The target is a nucleotidyltransferase domain-containing protein from Bacillota.

Target sequence: MVRSFAEAAAVIRTTVMDKYPQVSRAFIFGSFADGVQTADSDLDVLIETRVAMGLSFLSLIQDIERAAGLVVDVITTRQALELESKFGYEITKKARIVYERAED

Starting nanobody, numbered sequentially along the chain: EVQLVESGGGLVQPGGSLRLSCAASGGTFRTLVMGWFRQAPGKEREFVAAIFVRAGSTAYADSVKGRFTISADNSKNTAYLQMNSLKPEDTAVYYCAKVDRGMRTDWGQGTLVTVSS

Here is the predicted structure of the unmutated complex.
Amino acid sequence: MVRSFAEAAAVIRTTVMDKYPQVSRAFIFGSFADGVQTADSDLDVLIETRVAMGLSFLSLIQDIERAAGLVVDVITTRQALELESKFGYEITKKARIVYERAED
Amino acid sequence: EVQLVESGGGLVQPGGSLRLSCAASGGTFRTLVMGWFRQAPGKEREFVAAIFVRAGSTAYADSVKGRFTISADNSKNTAYLQMNSLKPEDTAVYYCAKVDRGMRTDWGQGTLVTVSS
Repeated sequence: MVRSFAEAAAVIRTTVMDKYPQVSRAFIFGSFADGVQTADSDLDVLIETRVAMGLSFLSLIQDIERAAGLVVDVITTRQALELESKFGYEITKKARIVYERAED
Repeated sequence: EVQLVESGGGLVQPGGSLRLSCAASGGTFRTLVMGWFRQAPGKEREFVAAIFVRAGSTAYADSVKGRFTISADNSKNTAYLQMNSLKPEDTAVYYCAKVDRGMRTDWGQGTLVTVSS
């Protein structure tokens, strides 16, 4: 079971790199990004996509959950902006990058 | 169909406390965020607090930070708003809101909170 930012970051990078070319950048937000995670914390993941994920979104969540050993929420940067505009969240400001795909 | 049922509103003296509850039922998509908004007479609806129901990440309006605490019981599909140190300025109809993974927002009917000396 992942317990640290570094462990979570490694799981996300490994999962995304080869299997999810739709993902251009990935970030952690929430308790793991703030360094206040506990044994009961879920992992919050923010992704930037080049194209719509479609059904791959569900499999991405499942793959990260399996590798991390805890419940994972994944949202897109577009969803994060909608939440910030509707609620007082500071998701994008506090998110910490863990993966960025190299440009071709 | 999604239903949101608020409860816990009422009349309270300044400095008092109330706890609001919002129970969500129905819907086909996983709940992502639950939150509270309020609307005072003659004013626009304003954000109060929100929580990611699984991850527990919270956000608060500046006017309520330190006084209000939002929490969630994901097993009961319920969010709670603990309101302490209430002021007359907190008087409003409080609306629960739910956002699912498809970014659809659903609203409750509202519960009245009156803070009056």

All structures and outcomes described here are computed, and none has been confirmed by experiment.

## Step 1: F52->N/R101->N

The binder swaps F52->N/R101->N, in CDR2 and CDR3, decrease predicted affinity. They replace an aromatic ring and a long cationic side chain with small, neutral amides. Neither the starting design nor the variant is placed reliably on the target, so no contact can account for the difference, and the start remains the best design so far.

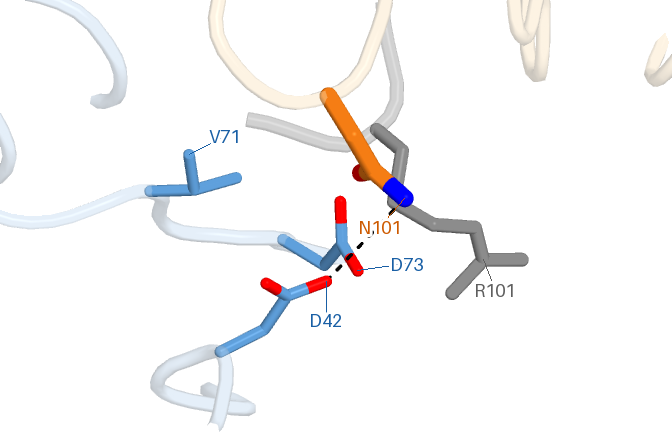
R101->N near target D42, V71 and D73, with the two designs superposed, the old side chain in gray, the new in orange and target residues in blue. These views use one predicted model apiece and draw its polar contacts as dashes; a bond that most other predictions lack is treated as absent in the text.

## Step 2: A50->V

With A50->V in CDR2, the binder is less likely to bind, by the model. Valine adds branched bulk in place of a methyl group, but the binding mode stays too uncertain to show whether it crowds anything. The swap is dropped.

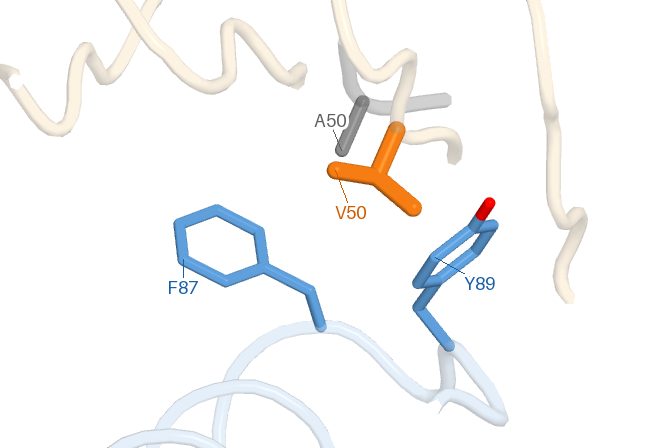
A50->V beside target F87 and Y89.

## Step 3: G35->T/I51->L

G35->T/I51->L is predicted to destabilize the complex. It introduces a side chain in CDR1 and moves the branch point of one in CDR2. Without a dependable pose, neither can be singled out, and neither is kept.

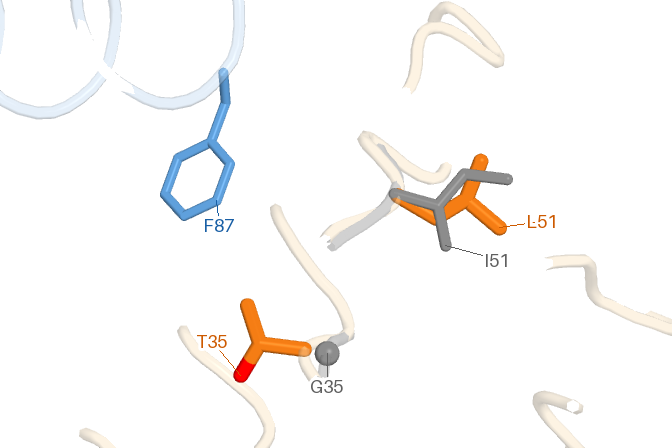
G35->T/I51->L with target F87, the two designs superposed.

## Step 4: V33->S/F52->Y

Predicted affinity decreases with V33->S/F52->Y. Both swaps put a hydroxyl on a nonpolar site, one in CDR1 and one in CDR2. Burying such groups without a partner is generally costly, although the unresolved interface cannot show whether that happens here. The start is retained.

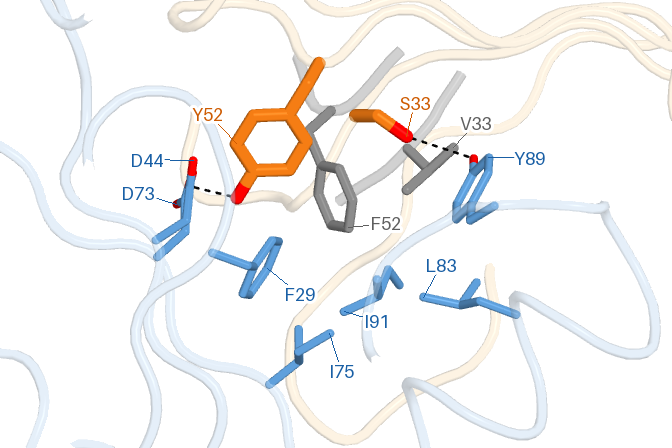
V33->S/F52->Y among target residues including F29, D73, I75, L83 and Y89.

## Step 5: G35->D

G35->D makes binding less likely, by the model. An acid replaces glycine in CDR1, and the pose remains unsettled. Both variants that give this position a side chain have fared worse, which may mean that it has little room, and glycine stays.

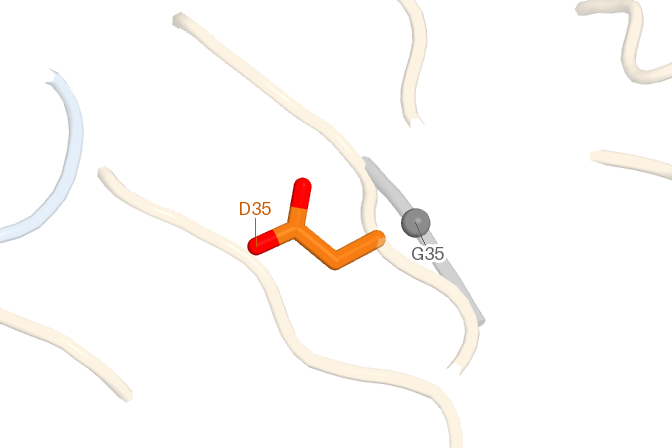
G35->D with the two designs superposed and no target residue near enough to draw.

## Step 6: A59->Y

The CDR2 swap A59->Y is predicted to destabilize the complex. Tyrosine offers much more surface for packing, yet no trustworthy interface forms to explain its effect. Alanine is retained.

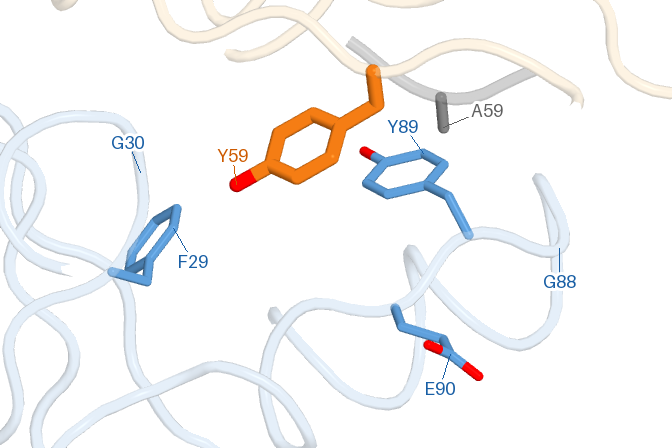
A59->Y near target F29, G30, G88, Y89 and E90.

## Step 7: I51->L

On its own, I51->L decreases predicted affinity. This CDR2 swap therefore carries a penalty even without its partner from step 3. The two residues differ only in shape, but the uncertain pose leaves the cause unknown, and the swap is discarded.

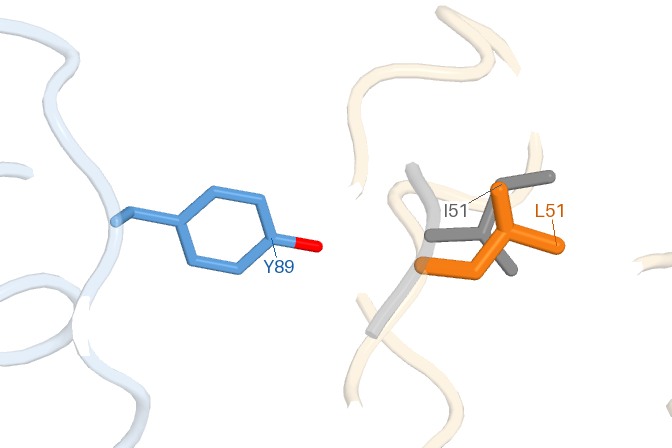
I51->L beside target Y89.

## Step 8: I51->P/R101->V

The variant I51->P/R101->V is less likely to bind, by the model. Proline removes a backbone hydrogen-bond donor in CDR2, while valine shortens a CDR3 side chain and removes its charge. Their effects cannot be separated, the pose is still doubtful, and both are dropped.

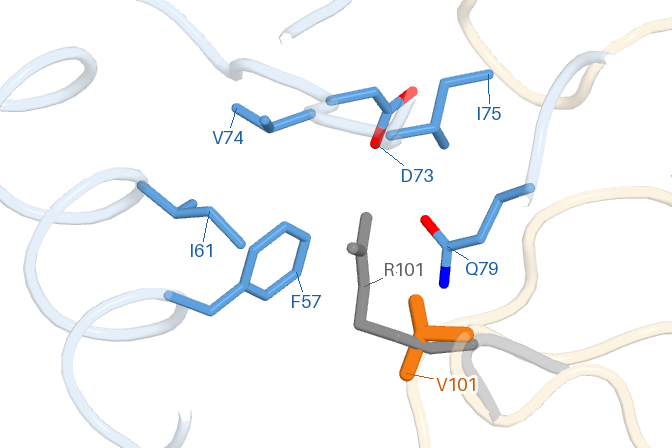
R101->V near target F57, I61, D73, V74, I75 and Q79.

## Step 9: R54->Y/A55->P

For R54->Y/A55->P, predicted affinity decreases. CDR2 loses a positive charge and gains a rigid residue next to it. There are again no reliable contacts to interpret, and the start remains the best design so far.

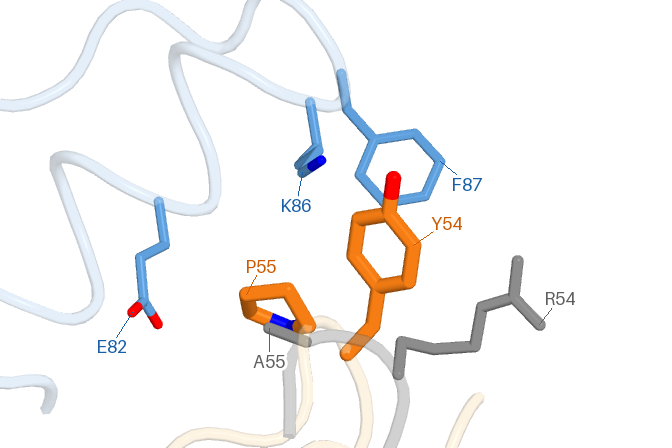
R54->Y/A55->P with target E82, K86 and F87, the two designs superposed.

## Step 10: V99->M/R101->Y

The CDR3 swaps V99->M/R101->Y are predicted to stabilize the complex greatly. A well-defined pose now emerges. Binder M99 lies against the target's helical E82 and L83 and its loop residue F87. Binder Y101 rests on target F57 and hydrogen-bonds to target D73, while its backbone bonds to target Q79.

A flexible methionine plausibly suits this uneven, largely nonpolar patch, and tyrosine can serve both an aromatic and an acidic neighbor, a pairing that the earlier asparagine and valine could not match as well. Because the swaps arrive together, neither can claim the gain alone. Both are carried into the new best design so far.

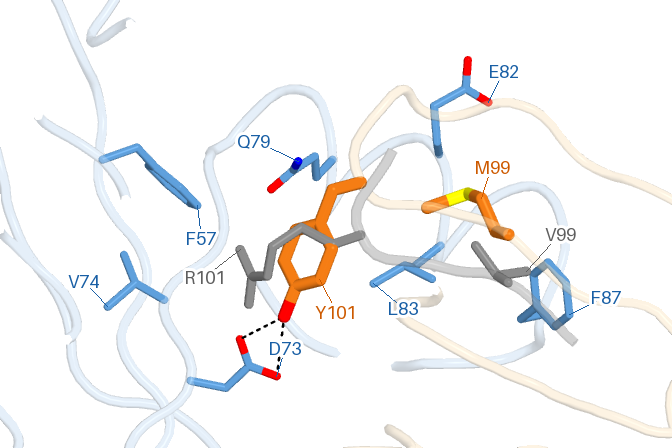
V99->M/R101->Y among target F57, D73, Q79, E82, L83 and F87.

## Step 11: T58->A

T58->A leaves predicted affinity essentially unchanged. Both the old and the new CDR2 residue only graze target Y89, which suggests that the threonine side chain contributes little to the interface. The swap is not adopted.

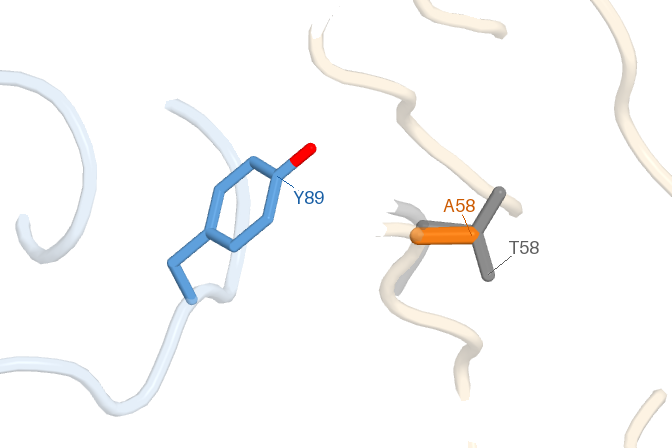
T58->A beside target Y89.

## Step 12: M103->F

With M103->F in CDR3, the binder is far less likely to bind, by the model. Methionine fits against R78, Q79 and E82 on a target helix, whereas the phenylalanine variant has no reliable pose. A flexible chain can probably settle among these long polar side chains in a way that a rigid ring cannot. M103 stays.

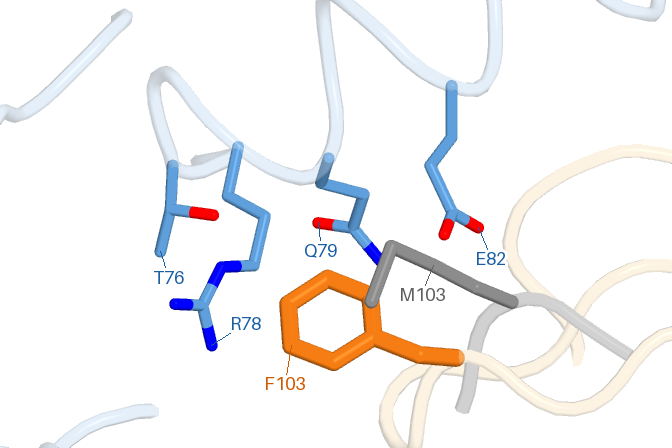
M103->F near target T76, R78, Q79 and E82.

## Step 13: R54->V/A97->F

R54->V/A97->F is predicted to destabilize the complex severely. Before the swaps, binder R54 in CDR2 forms a salt bridge with target E65 and a hydrogen bond to the backbone of target V72, while A97 in CDR3 sits against target F87. Afterwards the pose is no longer dependable. Valine cannot make either polar interaction, and phenylalanine may be too large for the space beside F87. Either could explain the loss, and both are rejected.

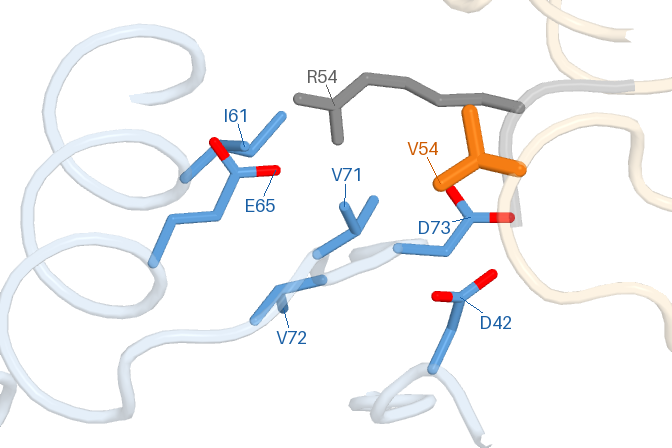
R54->V near target residues including E65, V71, V72 and D73.

## Step 14: S57->Y

Predicted affinity increases with S57->Y in CDR2. The binder's serine contributes only a backbone hydrogen bond to target Y89. Tyrosine preserves that bond and adds packing against the target loop residues F29, G30 and Y89. This extra aromatic surface appears to outweigh the loss of packing between binder A55 and target D42. Y57 joins the best design so far.

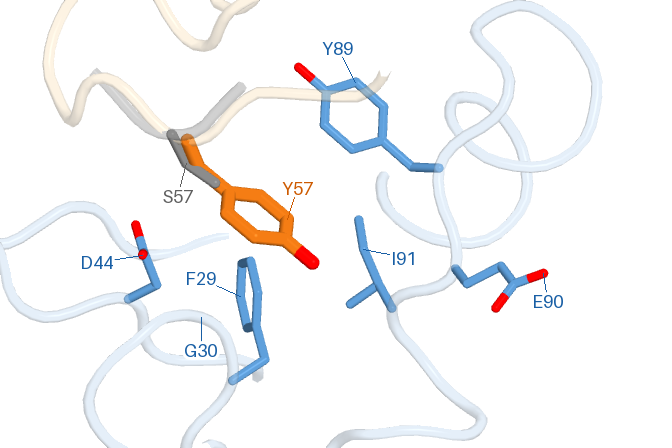
S57->Y among target residues including F29, G30, D44 and Y89.

## Step 15: R54->K

The CDR2 swap R54->K is predicted neither to stabilize nor to destabilize the complex appreciably. Lysine reproduces the salt bridge to target E65, the packing on V71 and the hydrogen bond to the V72 backbone. The site thus seems to accept either long, positively charged side chain. With nothing gained, arginine is kept.

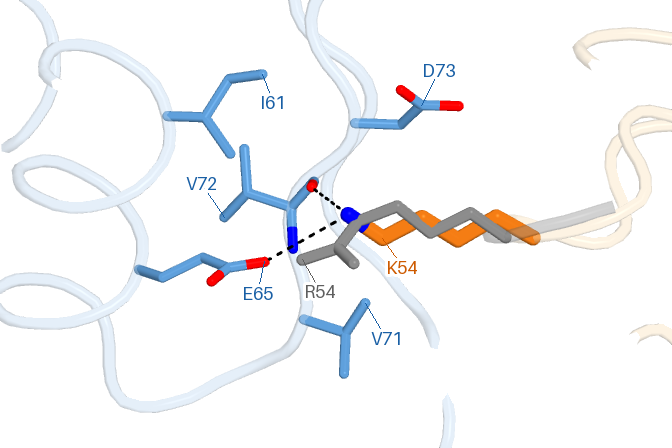
R54->K near target I61, E65, V71, V72 and D73.

## Step 16: M99->L

M99->L in CDR3 sharply decreases predicted affinity. Leucine still meets target L83 and F87 but no longer packs against E82. Binder T105 also loses its packing on target F87, although binder A55 regains contact with target D42. Hydrophobicity alone is evidently insufficient here, and the longer, unbranched methionine probably fills the site better than a branched residue. M99 is retained.

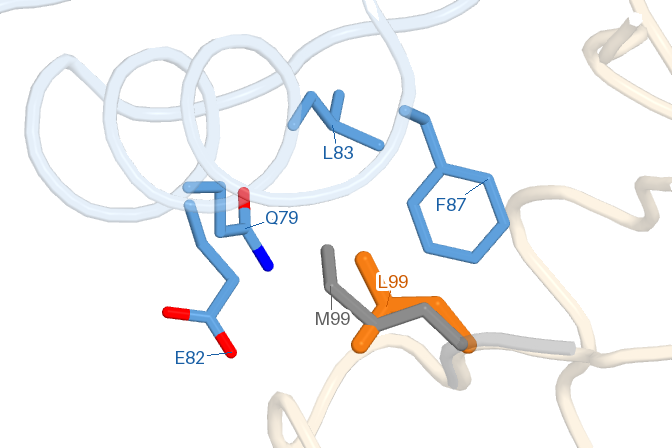
M99->L beside target Q79, E82, L83 and F87.

## Step 17: A55->G

A55->G makes the binder much more likely to bind, by the model. The CDR2 alanine only brushes the target's acidic D42, D44 and D73, whereas glycine forms a backbone hydrogen bond to D73. Removing the methyl group probably lets the loop approach more closely or adopt a more suitable conformation.

The gain comes even though binder Y101 loses its own hydrogen bond to target D73 and binder L32 loses its packing on target L83. G55 is carried forward in the best design so far.

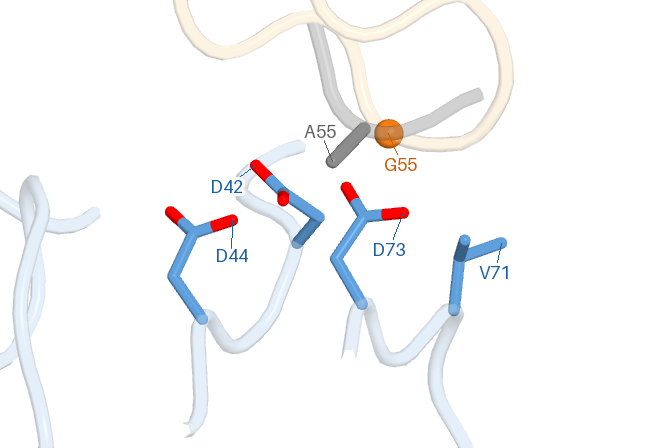
A55->G near target D42, D44, V71 and D73.

## Step 18: V33->N

The CDR1 swap V33->N is predicted to destabilize the complex markedly. Valine nestles against target L83, F87 and Y89, and with asparagine the model cannot place the binder with confidence. A polar amide is probably a poor match for this hydrophobic cluster, a reading consistent with the serine in step 4, although that came with a second swap. V33 stays.

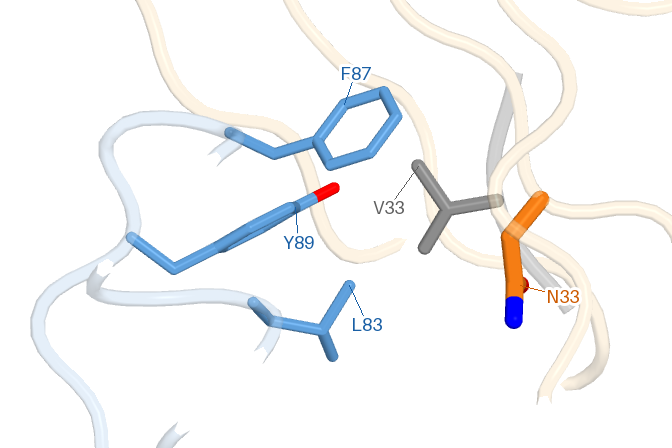
V33->N with target L83, F87 and Y89, the two designs superposed.

## Step 19: R54->K

Repeated with G55 in place, R54->K leaves the binder about as likely to bind, by the model. Both residues pair with target E65 and hydrogen-bond to the backbone of target V72. Lysine additionally packs on target V71, to no evident benefit, so arginine remains.

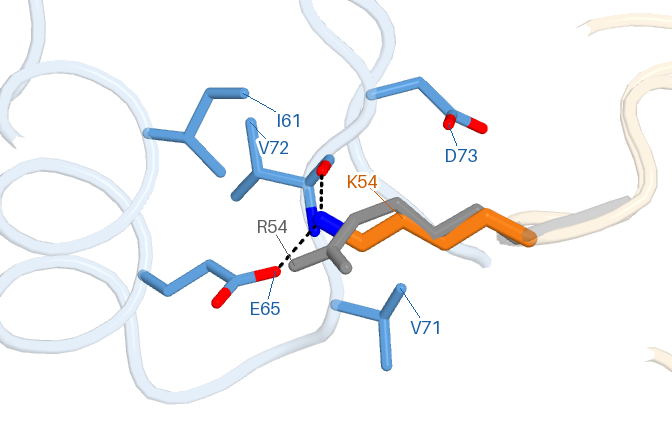
R54->K beside target E65, V71 and V72, with I61 and D73 also drawn.

## The final design and the target's preferences

The best design overall is that of step 17, which carries A55->G/S57->Y/V99->M/R101->Y. It has a confidently modelled interface and much higher predicted affinity than the start.

Final sequence: EVQLVESGGGLVQPGGSLRLSCAASGGTFRTLVMGWFRQAPGKEREFVAAIFVRGGYTAYADSVKGRFTISADNSKNTAYLQMNSLKPEDTAVYYCAKMDYGMRTDWGQGTLVTVSS

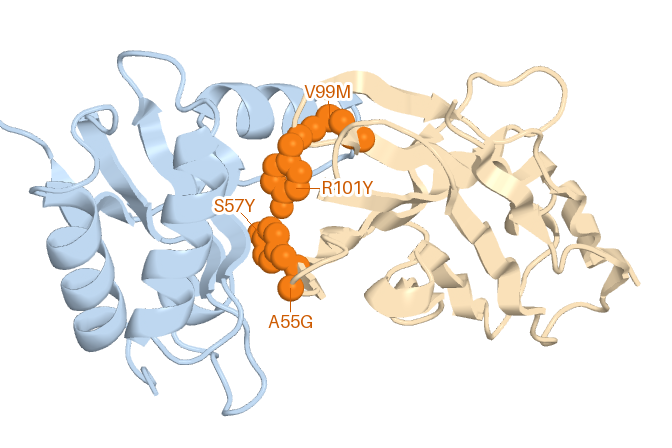
The whole final complex, with the target in pale blue, the binder in pale orange and the side chains that differ from the start as orange spheres.

The predictions favor a binder that covers the target's L83, F87 and Y89 with closely fitting nonpolar side chains. Binder V33, A50, F52, A97 and M99 supply this surface, supported by framework F37 and F47 and by T105, which also hydrogen-bonds to target K86. The CDR2 backbone bonds to target Y89 at positions 50, 51, 52 and 57. Flexible methionines at binder positions 99 and 103 suit the target helix bearing R78, Q79, E82 and L83. Tyrosine is favored at binder position 57, against target F29, G30, D44 and Y89, and at 101, against target F57, although the latter is adopted only together with M99.

On the acidic side of the site, the predictions favor arginine or lysine at binder position 54 to reach target E65, and glycine at 55 to offer its backbone to target D73. Threonine and alanine serve about equally at 58. The predictions argue most strongly against a polar residue at 33, leucine at 99, phenylalanine at 103, and the combination of an uncharged 54 with a bulky 97. More tentatively, since the evidence comes from uncertain poses, they favor leaving the binder's G35, A50, I51 and A59 as they are.